Researcher: The target is a maleylpyruvate isomerase family mycothiol-dependent enzyme from Mycobacterium.

Target sequence: MADDEVAALHLAVCRRFGEAVRSAHGRWDRRSPCEEWDARGVLEHVIGFHDVLVLRPLQLKPDRPRDDPQARWQLTYDALRAAFESGRMTQLDAYRLMPNLTRDVLVHTWDLARAVGRTIGWIPHGAGSSTTACLLTRGP

Starting nanobody, numbered sequentially along the chain: QVQLQESGGGLVQAGGSLRLSCVASGRPVSDLAMVWFRQAPGKERKFVAAIVGGYIVYAESVKGRFTISRDNAKNTVHLQMNSLKPEDTAVYYCHSEDPLLMKEYWGKGTQVTVSS

A model of the two together, with the target as the first chain:
């Protein structure tokens, strides 16, 4: 897959995650399918792995307000787009993982939507995440 | 509260090897994003390697020479550094991120000096 196609797919899935973030207004303390995470925890997990795997290696991690989840995601998305537009993404070791990260964002979009009581029509019924997906980033 | 302590730095000849360790306390390393950074004199801190969940990534300058690993039983992250070059000379910092608490933690660093 050409670099432009990899980036376009990942950014498209990130935009869908942004839709779930906007629909979560006022419901960030709702419990998610992950036993230990509320909706805010799902958001911060997605932000966190992008920071560690992509943005920090490129020195593009933005400053973010602590108490504005929508702004926190928007700043993350903008930084990711800048990372891809810079042309440095193909030299980043995480590039080889991008299909995995794209799938993880999609799974966590479902987790967030379920936490806040929203059905996202482009995600098939029953295709959402499980407790196993939540455990992948916690290690063993 | 997470505390991080690096060890294993020292003076080594070019082509040699060192193994750095970062012992964490307060949280299991399996629940954290664990990152190595380095800072050469007069330079910014630069990313070296990270382990988070099942993912491992390296800076291009160290790929194939350095290996990051996690020992959950000892709550420790290691950086095996092989084929060392003078340009690897830096203070190496262990860094941890806990996205659930929105907190970052830094060790005090360990000096690595590679002589030609």
């Amino acid at each position: 897959m050409a670099d432009d196609e990899v980036a376009a797919l990942h950014l498209a899935v990130c935009r869908r995650f942004g839709e779930a973030v906007r629909s979560a207004h006022g419901r960030w303390d709702r419990r998610s399918p992950c036993e230990e995470w509320d909706a805010r925890g799902v958001l911060e997990h997605v932000i966190g792995f992008h920071d560690v795997l992509v943005l920090r290696p490129l020195q593009l991690k933005p400053d973010r307000p602590r108490d504005d989840p929508q702004a926190r995601w928007q700043l993350t998305y903008d930084a990711l787009r800048a990372a891809f537009e810079s042309g440095r993404m193909t030299q980043l070791d995480a590039y080889r993982l991008m299909p995995n990260l794209t799938r993880d964002v999609l799974v966590h979009t479902w987790d967030l939507a379920r936490a806040v009581g929203r059905t996202i029509g482009w995600i098939p019924h029953g295709a959402g995440s499980s407790t196993t997906a939540c455990l992948l980033t916690r290690g063993p | 509260q997470v505390q991080l302590q690096e060890s294993g730095g020292g003076l080594v000849q070019a082509g040699g090897s060192l193994r750095l360790s970062c012992v964490a306390s307060g949280r299991p390393v399996s629940d954290l994003a664990m990152v190595w950074f380095r800072q050469a004199p007069g330079k910014e801190r630069k990313f070296v390697a990270a382990i988070v969940g099942g993912y491992i990534v390296y800076a291009e300058s160290v790929k194939g020479r350095f290996t990051i690993s996690r020992d959950n039983a000892k709550n420790t992250v290691h950086l095996q550094m092989n084929s060392l070059k003078p340009e690897d000379t830096a203070v190496y910092y262990c860094h941890s991120e806990d996205p659930l608490l929105m907190k970052e933690y830094w060790g005090k660093g360990t000096q690595v000096t590679v002589s030609s």

Modeller: Everything said here about structures and binding comes from computational prediction, not measurement.

Researcher: In the binder's CDR3, L100 rests against target W37 and G41. What does the replacement L100W do?

Modeller: It is predicted to be very harmful. The variant has no reliable docked position, so its contacts cannot be read. Tryptophan may be too bulky beside the helix carrying G41. The starting sequence remains the working design.

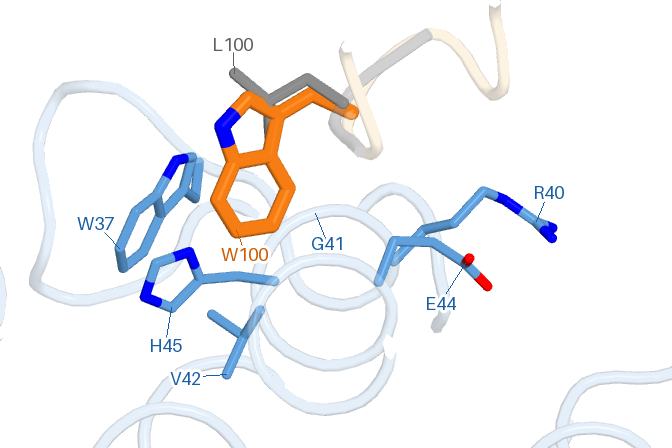
L100W near target W37, G41, E44 and H45, with the old side chain gray, the new one orange and target residues blue. Each close-up shows one of several predicted models, with close polar atoms joined by dashes; the text goes by what most predictions agree on, which may be fewer bonds.

Researcher: What about G54E in CDR2, where the glycine only grazes target L136?

Modeller: Computed binding goes up, and G54E enters the working design. The glutamate makes no lasting contact with the target. Elsewhere, binder V52 meets the target's own V52, while binder L100 loses target G41. These shifts don't clearly explain the gain, though replacing a flexible glycine might steady the loop.

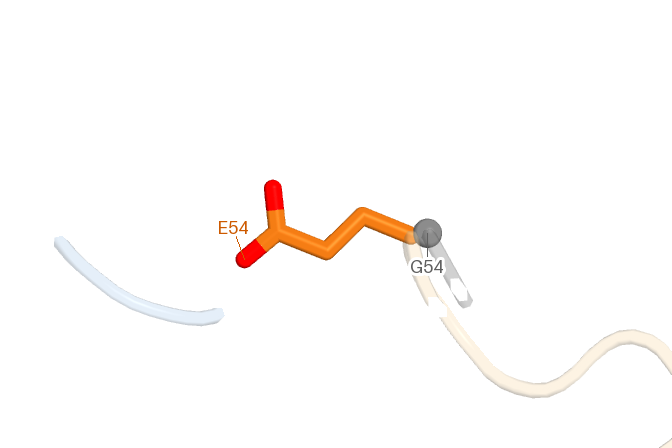
G54E, with no target residue near enough to be drawn.

Researcher: Binder Y58, also in CDR2, forms a backbone hydrogen bond to target D93. How does Y58V fare?

Modeller: Computed binding drops steeply, and no dependable pose emerges, so Y58 stays. Valine could make the same backbone bond, which leaves the loss unexplained by that contact. Perhaps the aromatic ring supports the local fold of the binder.

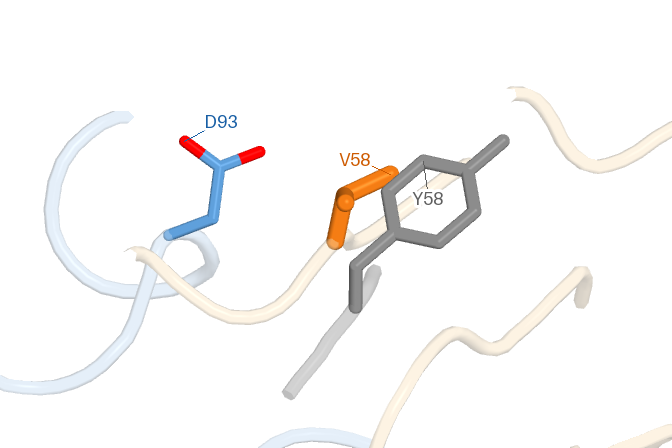
Y58V beside target D93.

Researcher: In CDR1, D31 lies near target E36, another negative charge. What happens with D31E?

Modeller: It is predicted to be harmless but no real help, and is not kept. The longer side chain has no steady partner, while binder Y55 picks up target P140. The nearby like charge apparently costs little.

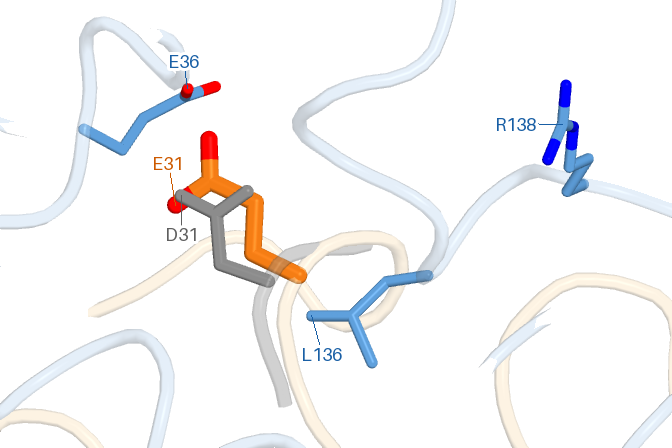
D31E with target E36, L136 and R138.

Researcher: Binder P99 in CDR3 sits against target E44 and H45. And P99Y?

Modeller: That replacement is predicted to be harmful, so the proline remains. Tyrosine keeps both contacts and adds target G48 and V52, so touching more residues is not enough. Its polar hydroxyl may be poorly accommodated on this largely nonpolar patch.

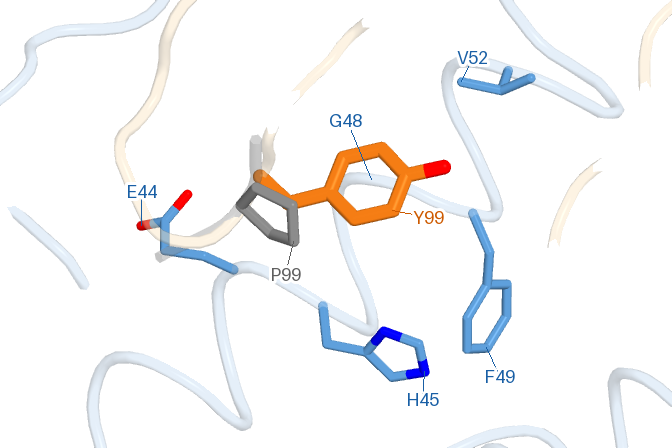
P99Y among target E44, H45, G48, F49 and V52.

Researcher: In CDR2, Y55 nestles against target L53, L97, N100 and L101 and hydrogen-bonds to target D104. What comes of Y55R?

Modeller: Computed binding falls sharply, and the variant cannot be placed with confidence. Arginine could in principle pair with D104, but a flexible, charged chain is probably a poor substitute for a ring among leucines. The working design keeps Y55.

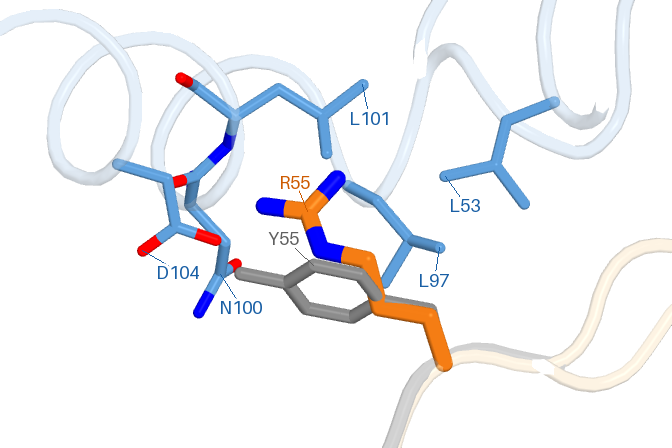
Y55R, laid onto the earlier design's pose, with target L53, L97, N100, L101 and D104.

Researcher: In the working design, binder L100 touches just target W37. What does L100P do?

Modeller: It is predicted to be very helpful and is carried forward. Proline contacts target W37, G41 and H45, and binder Y55 now reaches the target loop from T137 to G139. Some contacts go, including binder P99 with target E44 and a salt bridge from binder E104 to target K61. A compact ring that stiffens CDR3 plausibly fits better here than leucine or the bulkier tryptophan.

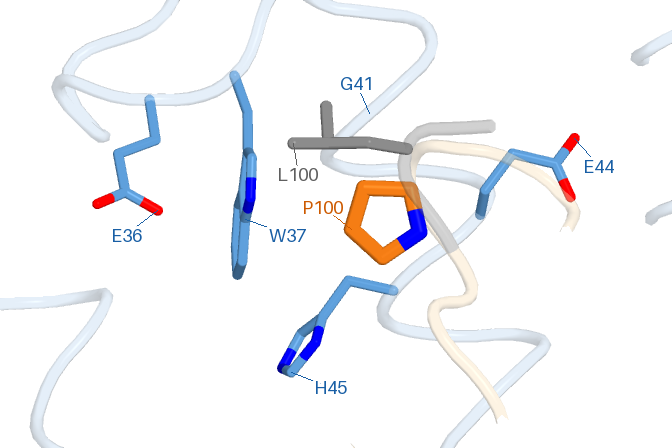
L100P near target W37, G41, E44 and H45.

Researcher: So binder Y55 now touches that loop as well as the three leucines, N100 and D104 of the target. What about Y55A?

Modeller: The prediction is a large fall in binding, and the variant is set aside. Alanine retains only target L53. Its neighbours loosen too: binder V52 loses target L53, I56 loses its backbone hydrogen bond to target R96, and V57 loses target D93. The tyrosine seems to anchor this whole stretch of CDR2.

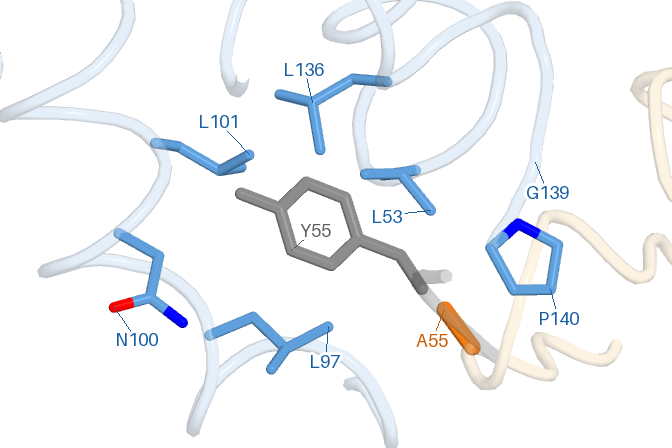
Y55A with target L53, L97, N100, L101 and P140.

Researcher: With proline next to it, binder P99 now lies against target G48. How does P99F turn out?

Modeller: Computed binding rises, and F99 joins the working design. The ring contacts target H45, G48, F49, V52 and L136, although binder Y55 lets go of target T137 and R138. Glycine has no side chain, so G48 probably leaves a hollow on the helix that a flat, nonpolar ring can cover. The earlier tyrosine, tried with L100 still present, reaches neither F49 nor L136.

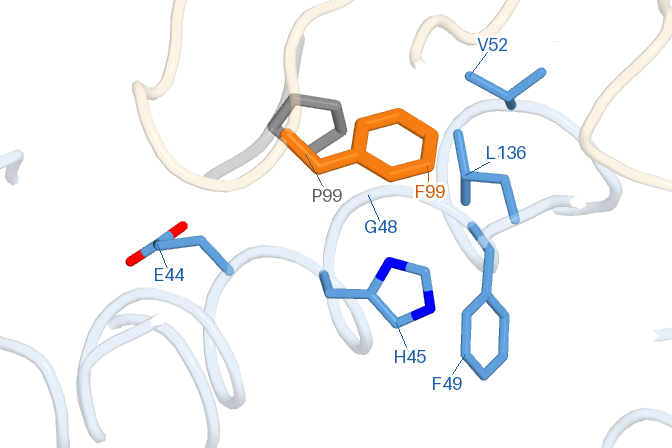
P99F among target H45, G48, F49, V52 and L136.

Researcher: Starting from that ring on target H45, G48, F49, V52 and L136, what does F99I do?

Modeller: Isoleucine is predicted to be very harmful, so F99 stays. It holds H45, G48 and L136 but misses target F49 and V52. Being hydrophobic is apparently insufficient, and the shorter, branched chain may be unable to span the patch.

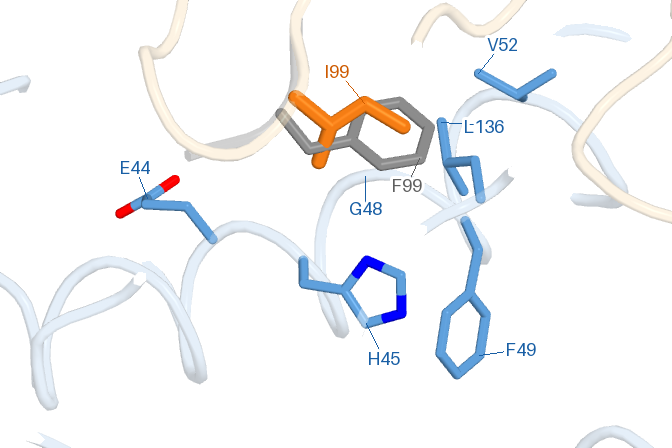
F99I with target H45, G48, F49, V52 and L136.

Researcher: The binder's own L101, in CDR3, just brushes target R66. What is the effect of L101K?

Modeller: Computed binding is essentially unchanged, and the leucine is retained. Lysine finds no steady partner. Binder M102 loses a backbone hydrogen bond to target R66, while binder E97 is no longer close to the like charge of target D51. Position 101 appears peripheral.

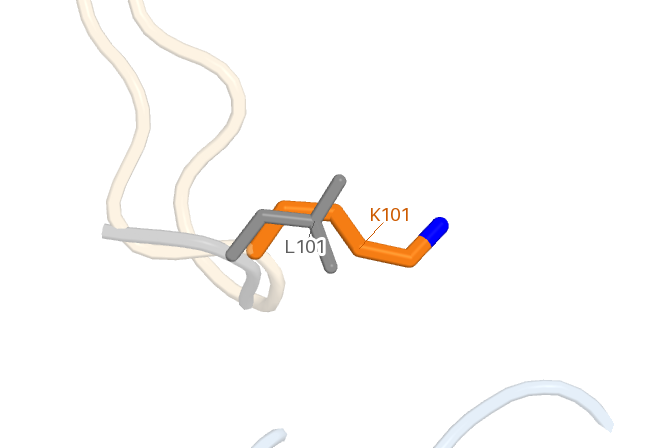
L101K, with no target residue close enough to be shown.

Researcher: And F99Y, which adds a hydroxyl to the binder ring lying on target H45, G48, F49, V52 and L136?

Modeller: Computed binding goes down a long way, and the working design is unchanged. Tyrosine keeps H45, G48 and V52 but loses F49 and L136, and binder E97 comes off target V52. Tyrosine thus misses the same residues with either leucine or proline beside it, which suggests the hydroxyl stops the ring from settling into the nonpolar patch.

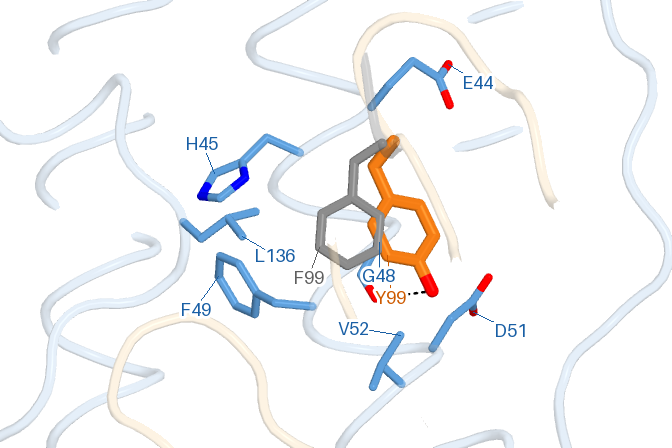
F99Y among target H45, G48, F49, D51, V52 and L136.

Researcher: Binder E54 in CDR2 only skims target T137 and G139. What happens with E54T?

Modeller: It is predicted to be harmless, with no gain, so E54 remains. Threonine lightly touches G139, and binder M102 loses its backbone bond to target R66. Since a neutral residue does about as well, the earlier benefit probably owes more to replacing glycine than to adding charge.

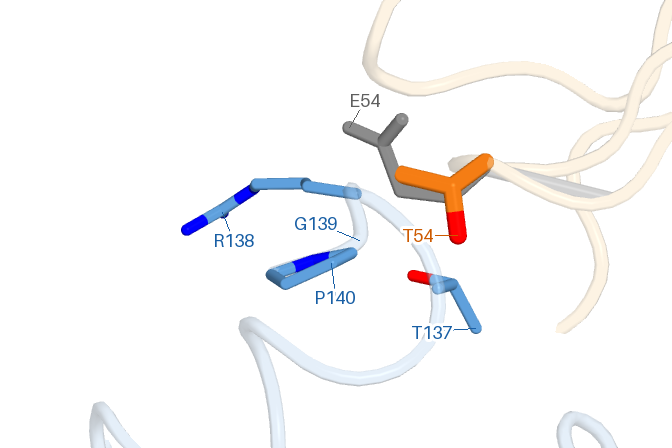
E54T beside target T137, R138, G139 and P140.

Researcher: In CDR3, E104 forms a salt bridge with target R56. What about E104G?

Modeller: Computed binding stays about level, and the replacement is not adopted. The bridge disappears, as does the close approach of binder E97 to target D51. Those changes might offset each other, or the bridge may matter little because E97 also pairs with R56.

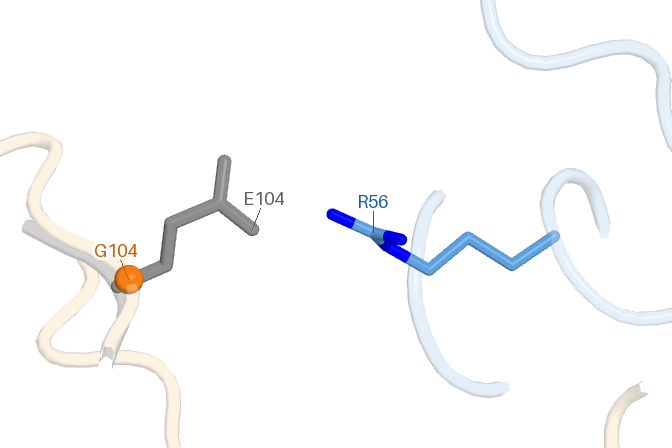
E104G next to target R56.

Researcher: Binder Y55 currently contacts target L53, L97, N100, L101 and P140 and hydrogen-bonds to D104. How does Y55F fare?

Modeller: Removing the hydroxyl is predicted to be harmful, so the tyrosine stays. Phenylalanine touches target F49, L97 and N100 but loses L53, L101, P140 and the bond to D104. Binder A33 and E97 also lose target V52. The hydroxyl probably holds the ring in place, which fits the losses with arginine and alanine: only tyrosine offers both ring and hydrogen bond.

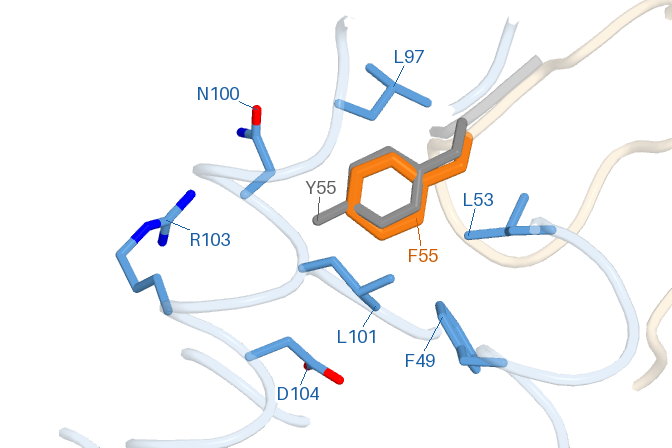
Y55F with target F49, L53, L97, N100, L101 and D104.

Researcher: Which design comes out best overall?

Modeller: The one carrying G54E, P99F and L100P. It has a confidently modelled interface and far better predicted binding than the start.

Its sequence is: QVQLQESGGGLVQAGGSLRLSCVASGRPVSDLAMVWFRQAPGKERKFVAAIVGEYIVYAESVKGRFTISRDNAKNTVHLQMNSLKPEDTAVYYCHSEDFPLMKEYWGKGTQVTVSS

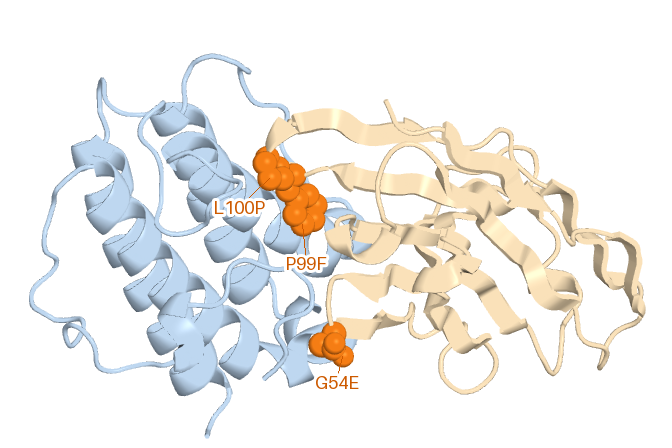
The final complex, with the target pale blue, the binder pale orange and the side chains that differ from the start as orange spheres.

Researcher: What does this target want from a binder?

Modeller: The predictions favor two different aromatic anchors. Binder position 55 wants tyrosine, with its ring among target L53, L97 and L101 and its hydroxyl on D104. Position 99 wants phenylalanine, spanning target H45, G48, F49, V52 and L136, with a compact proline at 100 against target W37. Backbone bonds from binder I56 and Y58 to target R96 and D93 accompany these anchors, and Y58 is best retained.

At the edges, glutamate or threonine suits binder position 54, and the charge changes tried at 101 and 104 matter little, as does lengthening the acid at 31. The predictions disfavor arginine, alanine or phenylalanine at 55, valine at 58, tyrosine or isoleucine at 99, and tryptophan at 100.